# Mutating a minibinder against Fusarium HSE1

The target is the class E vacuolar protein-sorting machinery protein HSE1 from the Fusarium solani species complex.

Target sequence: MFRASAAGPYDDVVIKATDESFTSEDWGAIIEVCDKVSGDQNGPKEAVQSIIRRLAHRNANVQLYTLEVRFACCLYVSSTNSHIARPCACAKLR

Starting binder: SPIAEYLIRNIEKMARQFPQLRDDAEEAIREVRSAAENLSPDEAMERMEEIMAEMLRLVREARRR

Folding the sequences together gives this model.
């Protein structure tokens, strides 16, 4: 079990994009996460925090959707803001 | 190329959710395959990121309408 930390600015949009009731990826919701993150100077750092918190969810589908969010955000933010591309570099698999 | 196959699968899913992107998705898939076959690993990764970023922009526009 993990302790809930202070909510980040992207927790709600990430949760919305990774709802366990989904039967497949919701690419529209995933894009909404990308849009919100790329529009904020500190967005990628905060988004990583929200993604890490969501990956702690025990449901396997939520974990898979969250990995898709991470992937899309990394590419989307890199293409729009080269200055902040390093936090989301897709070549760094963990 | 596992990365290329992963991207192609996601592009196909985008086209299913946004059918107006079908022609763009087919072109993107061809370009991902070409990059994987014809470019060095670093160049292929950069090219595939460009292709995927363009697909994400197209999904964004399709969703906003």
């Amino acid at each position: 079990m993990f302790r809930a930390s202070a909510a980040g600015p992207y927790d709600d949009v990430v949760i919305k994009a990774t709802d366990e009731s989904f039967t497949s990826e919701d690419w529209g919701a995933i894009i909404e996460v990308c849009d919100k993150v790329s529009g904020d100077q500190n967005g990628p750092k905060e988004a990583v925090q929200s993604i890490i918190r969501r990956l702690a969810h025990r449901n396997a589908n939520v974990q898979l959707y969250t990995l898709e969010v991470r992937f899309a955000c990394c590419l989307y933010v890199s293409s729009t803001n080269s200055h902040i591309a390093r936090p989301c570099a897709c070549a760094k698999l963990r | 190329s596992p990365i290329a196959e992963y991207l192609i699968r996601n592009i196909e899913k985008m086209a299913r959710q946004f059918p107006q992107l079908r022609d763009d998705a087919e072109e993107a898939i061809r370009e991902v395959r070409s990059a994987a076959e014809n470019l060095s690993p670093d160049e292929a990764m950069e090219r595939m990121e460009e292709i995927m970023a363009e697909m994400l922009r197209l999904v964004r526009e399709a969703r906003r309408r």

Every structure here is predicted, and every verdict on binding is computed from those models rather than measured.

1. The starting binder is the first parent sequence, and it receives L7Y, K13D and Q17I in helix 1 and M52L in helix 3. Its Leu7 rests on target Phe71, Lys13 forms a salt bridge with target Glu25, Gln17 hydrogen-bonds to the target backbone at Glu25 and Trp27, and Met52 covers target Phe71 and Leu75. The mutant underperforms in silico and has no reliable pose. Aspartate may repel Glu25, and isoleucine cannot make glutamine's hydrogen bonds, but no single mutation can be blamed.

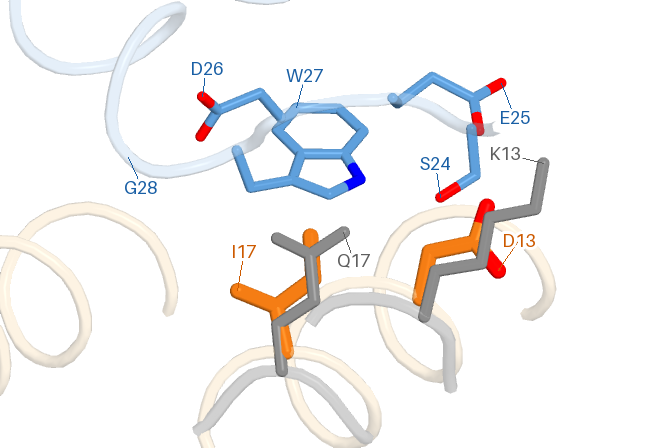
Q17I and K13D overlaid on the parent pose near target Glu25 and Trp27, with old side chains gray, new ones orange and target residues blue. Only one of the repeated predictions is pictured each time, with dashes for its possible hydrogen bonds; the text goes by what most predictions agree on, which may be fewer bonds.

2. E49I replaces binder Glu49, which leans on target Leu75 from helix 3. This mutant underperforms in silico. Its placement is uncertain, so contacts offer no explanation, though a side chain branched close to the backbone may suit this helical site poorly.

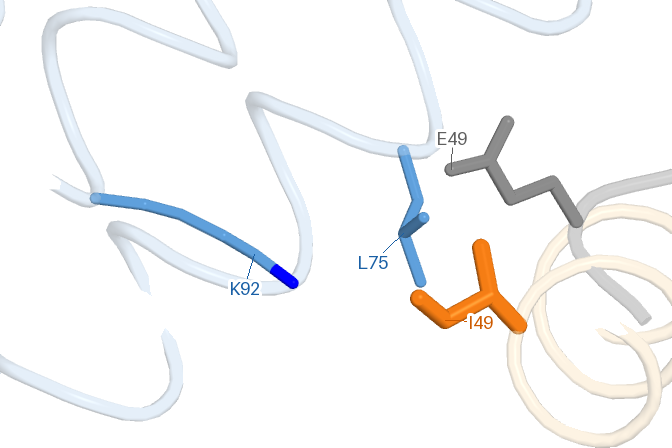
E49I beside target Leu75 and Lys92.

3. K13F puts an aromatic ring where binder Lys13 pairs with target Glu25. The result underperforms in silico, without a dependable pose. Either the lost charge or the added bulk beside an acidic target loop could be responsible.

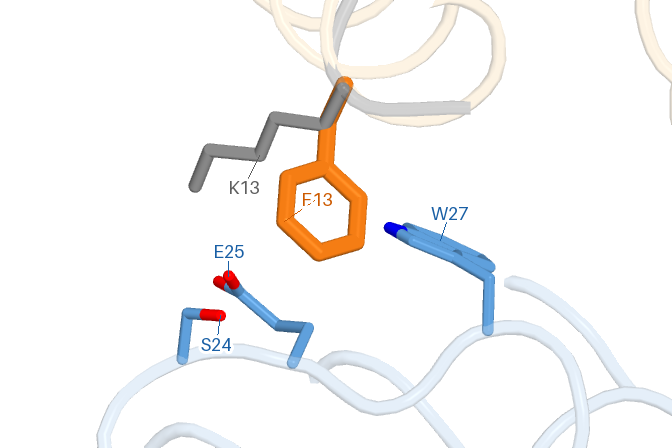
K13F overlaid on the parent pose, with target Ser24, Glu25 and Trp27.

4. Y6W, M14L, R57T and R63F come together. In helix 1, Tyr6 hydrogen-bonds to target Glu68 and Met14 touches target Trp27. In helix 3, Arg57 has no steady partner, while Arg63 engages target Glu32 and the Gly28 backbone. In silico, the combination underperforms and cannot be placed with confidence. Losing the polar contacts of Tyr6 and Arg63 is one possible cause.

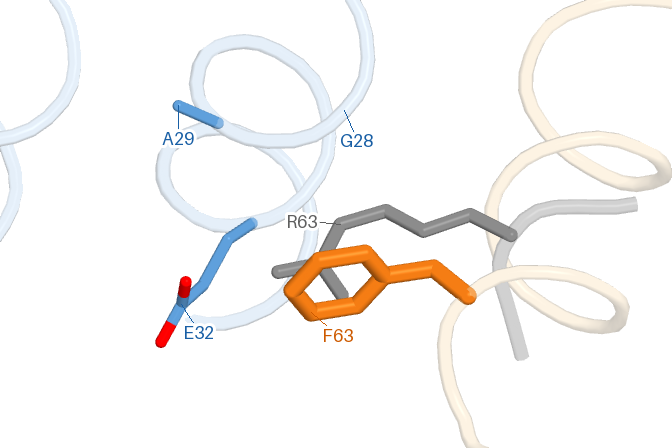
R63F near target Gly28, Ala29 and Glu32.

5. The next mutant carries Y6V, Q17F, V59Y and R63N. Binder Tyr6, Gln17 and Arg63 all hydrogen-bond to the target, and Val59 in helix 3 sits against target Ile31. It underperforms the parent sequence in silico, and no clear pose emerges. Altering several polar contacts while enlarging a small packing residue may be too disruptive.

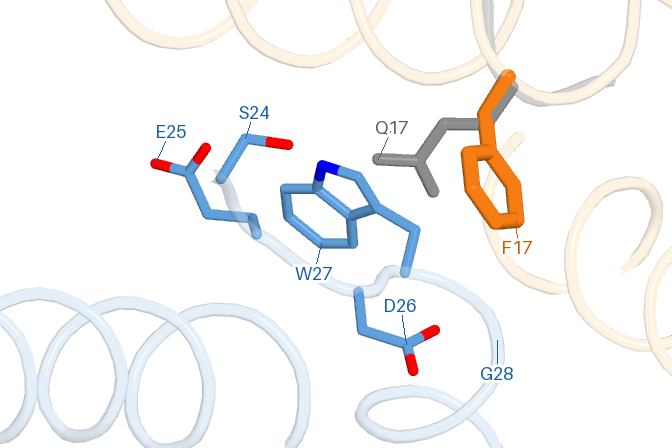
Q17F overlaid on the parent pose, alongside target Glu25, Asp26 and Trp27.

6. R9L and M52Q alter binder Arg9, which grazes target Glu68 from helix 1, and Met52, which lies on target Phe71 and Leu75. The pair underperforms in silico, leaving the pose unresolved. Glutamine may give up methionine's hydrophobic packing for nothing in return, although R9L could also contribute.

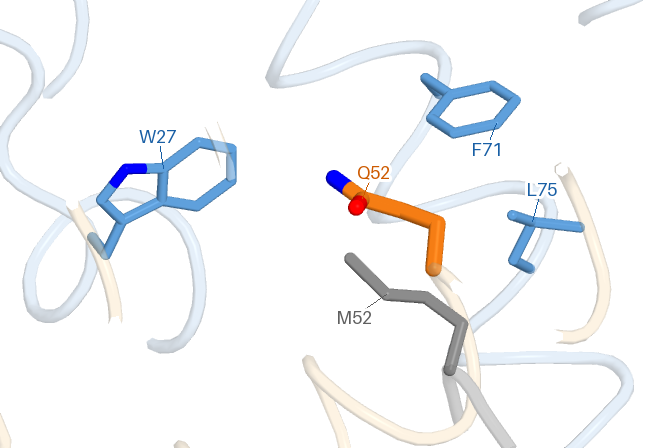
M52Q among target Trp27, Phe71 and Leu75.

7. L7F enlarges binder Leu7, next to target Phe71, while F18I shrinks a binder loop residue that brushes target Gly28. Together they underperform in silico. With no trustworthy pose the cause stays open, and the starting binder remains the parent sequence.

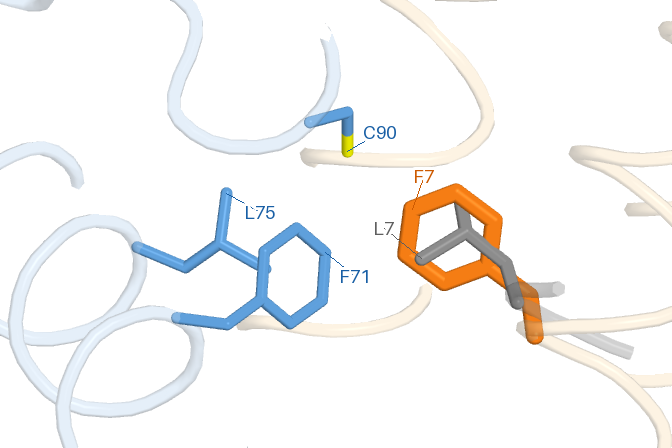
L7F with target Phe71, Leu75 and Cys90.

8. M52K and R57H both fall in helix 3, where Met52 contacts target Phe71 and Leu75 and Arg57 lacks a stable contact. This mutant outperforms the parent sequence in silico by a wide margin, and both mutations are carried forward. Lys52 still touches Leu75 and adds a salt bridge to target Glu68. His57 rests on target Tyr76 and hydrogen-bonds to target Ser79, while binder Tyr6 and Leu7 let go of Phe71. Each new residue combines packing with a polar contact, which may help define the pose, but their contributions cannot be separated.

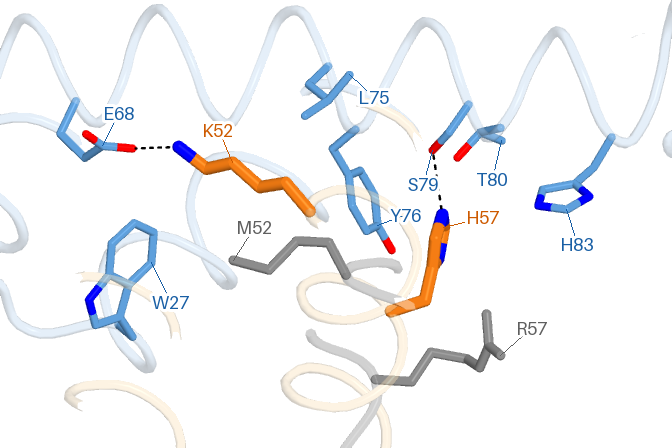
M52K and R57H with target Glu68, Leu75, Tyr76 and Ser79.

9. The new parent sequence receives Y6R, E46Y, A53H and L56F. Its Tyr6 hydrogen-bonds to target Glu68. Along helix 3, Glu46 has no steady partner, Ala53 skims target Leu75 and Ser79, and Leu56 nestles among target Trp27, Ile31, Ala72 and Tyr76. The mutant underperforms badly in silico. The pose shifts: Arg6 pairs with target Glu25, His53 reaches target Phe71 and Pro87, and Phe56 trades Ile31 and Tyr76 for Phe71. Extra bulk at positions 53 and 56 may push the helix out of place.

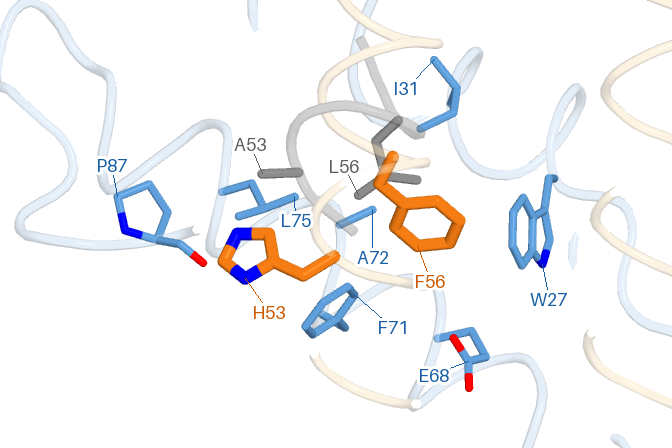
L56F and A53H amid target Trp27, Ile31, Phe71, Leu75 and Pro87.

10. Q17N shortens the binder side chain that bonds to the target backbone at Glu25 and Trp27, and A53L enlarges the alanine near target Leu75 and Ser79. The mutant roughly matches the parent sequence in silico and is not kept. Asn17 retains only the Trp27 hydrogen bond, while Leu53 settles against target Leu75, Tyr76 and Ser79. The binder also loses its Lys52 salt bridge and His57 hydrogen bond, so added packing may be offsetting lost polar contacts.

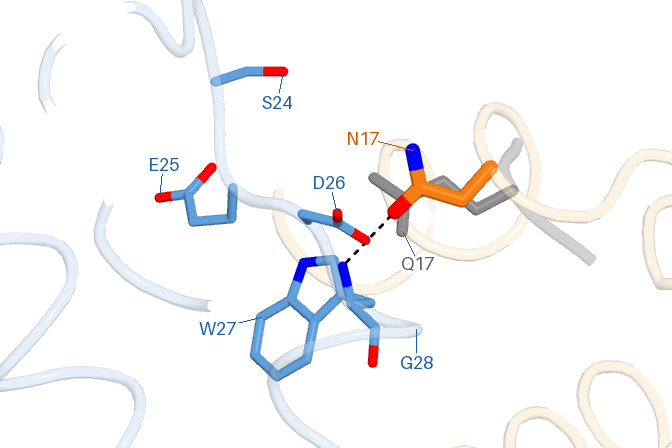
Q17N beside target Glu25, Asp26 and Trp27.

11. Y6W, K13G, K52F and R60S change binder residues with acidic partners: Tyr6 and Lys52 meet target Glu68, Lys13 meets target Glu25, and Arg60 meets target Asp35. Performance in silico is about level, and the parent sequence stays. Trp6 and Phe52 both lie against target Phe71, and Ser60 hydrogen-bonds to target Asp35 and Tyr76. Binder Arg9 now pairs with Glu68, which may compensate for Lys52, though helpful and harmful mutations could also be cancelling.

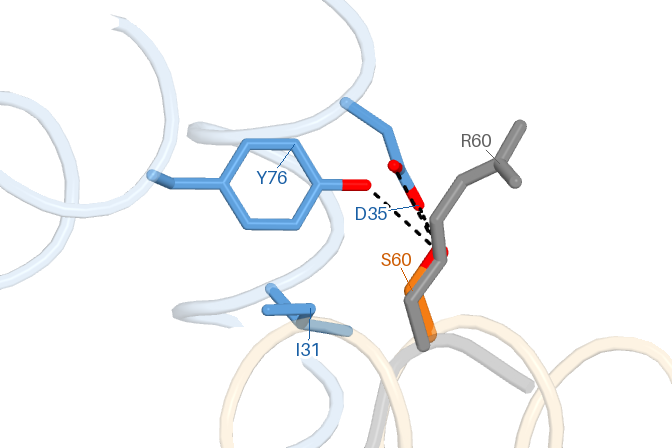
R60S with target Ile31, Asp35 and Tyr76.

12. This mutant combines N10M, F18I, A53K and R63E. Beforehand, Asn10 in helix 1 touches target Trp27, Phe18 touches target Gly28, Ala53 lies near target Leu75, and Arg63 pairs with target Glu32. It underperforms sharply in silico and yields no credible pose. Repulsion between Glu63 and Glu32 is plausible, but the other mutations may share the blame.

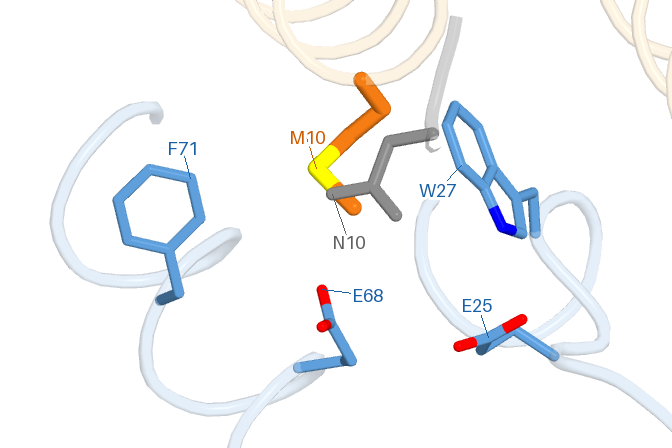
N10M near target Glu25, Trp27, Glu68 and Phe71.

13. E49L and K52L put leucines in place of binder Glu49 and Lys52, which both contact target Leu75, with Lys52 also bridging to target Glu68. The mutant heavily underperforms in silico, and its pose is uncertain. The lost salt bridge is unlikely to be the whole story, since mutants 10 and 11 tolerate that loss. Removing both charges at once may matter more.

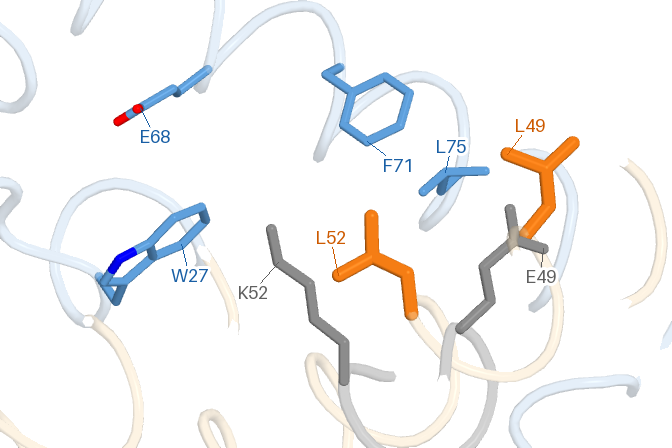
K52L and E49L facing target Trp27, Glu68, Phe71 and Leu75.

14. K13G, now alone, removes the binder side chain that touches target Ser24 and pairs with target Glu25. It outperforms in silico and becomes the parent sequence. Gly13 only brushes target Trp27, while binder Gln17 gains contact with target Asp26. The salt bridge appears dispensable here. Glycine may leave the target loop more room, which would also fit the result for the bulky K13F.

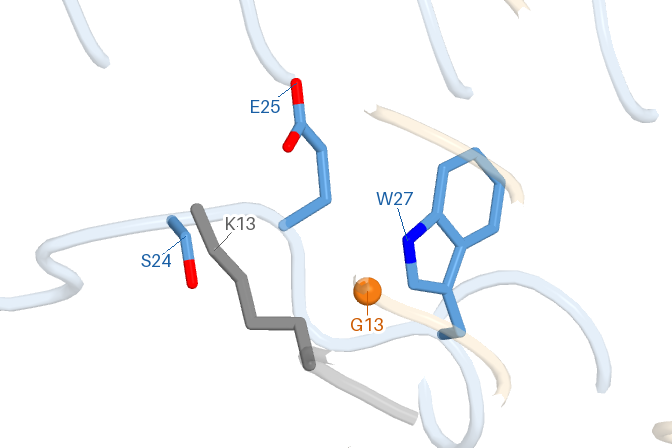
K13G next to target Ser24, Glu25 and Trp27.

15. L7Y, E43A, R63Y and R65Q follow. Binder Leu7, Glu43 in helix 3 and the terminal Arg65 have no stable target contacts, whereas Arg63 touches target Gly28 and Ile31 and pairs with target Glu32. The mutant outperforms the parent sequence in silico and replaces it. Tyr7 reaches target Phe71, as does binder Tyr6, and Tyr63 preserves the arginine's packing while hydrogen-bonding to Glu32. Ala43 and Gln65 find no steady partners, making the new tyrosines the likelier contributors, though neither is tested alone.

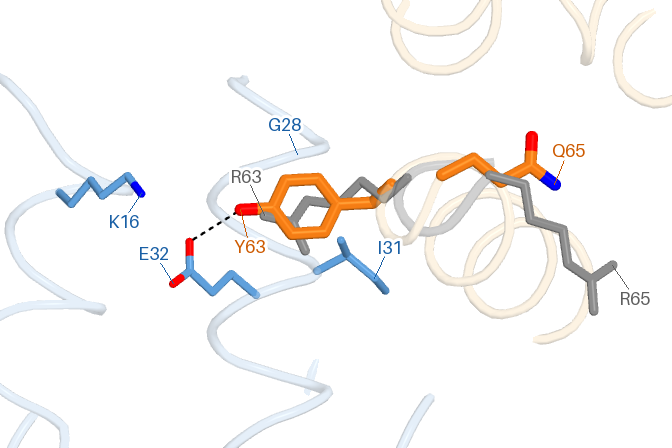
R63Y and R65Q with target Lys16, Gly28, Ile31 and Glu32.

16. E49M replaces binder Glu49, which now contacts target Phe71 and Leu75 and forms a salt bridge with target Arg94. The mutant performs on a par with the parent sequence in silico and is set aside. Met49 keeps only the Leu75 contact. The charge therefore seems optional, and a flexible, unbranched side chain may fit better than the isoleucine or leucine tried earlier.

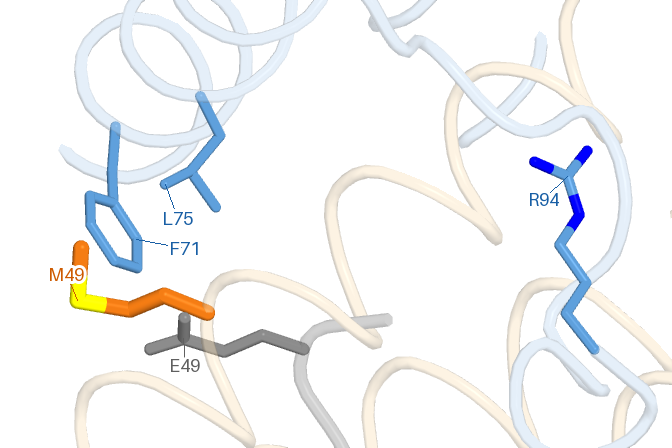
E49M beside target Phe71, Leu75 and Arg94.

The top-ranked design is mutant 15, which carries L7Y, K13G, E43A, M52K, R57H, R63Y and R65Q. It far outperforms the starting binder in silico, and its interface is predicted with confidence.

Final sequence: SPIAEYYIRNIEGMARQFPQLRDDAEEAIREVRSAAENLSPDAAMERMEEIKAEMLHLVREAYRQ

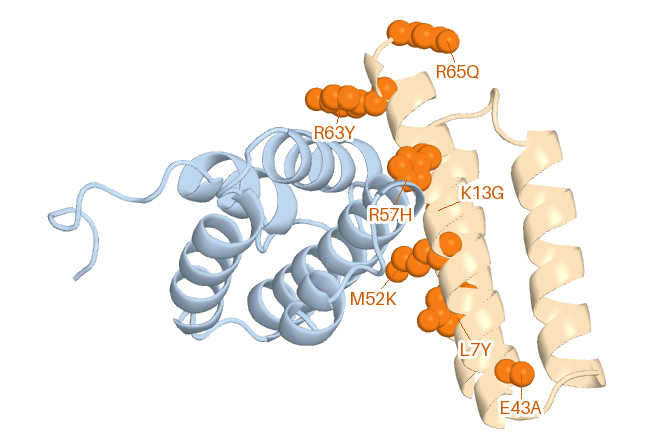
The whole final complex, with the target pale blue, the binder pale orange and side chains that differ from the start as orange spheres.

The predictions favor a binder that covers target Trp27, Ile31, Phe71, Leu75 and Tyr76 while meeting the polar groups around them. On binder helix 3, that means moderately sized hydrophobic residues at Leu56 and Val59, surrounded by side chains that both pack and bond: Lys52 to target Glu68, His57 to target Ser79, Arg60 to target Asp35 and Tyr63 to target Glu32. On helix 1, the models favor tyrosines at 6 and 7 against Phe71, Asn10 and Met14 against Trp27, glycine at 13, and an amide at 17 to hydrogen-bond with the target backbone.

Individual salt bridges often appear replaceable. The predictions lean against phenylalanine or aspartate at binder position 13, branched hydrophobic residues at 49, added bulk at 53 and 56 together, and an acid at 63. Most of these preferences come from combined mutations, so they remain tentative for any single position.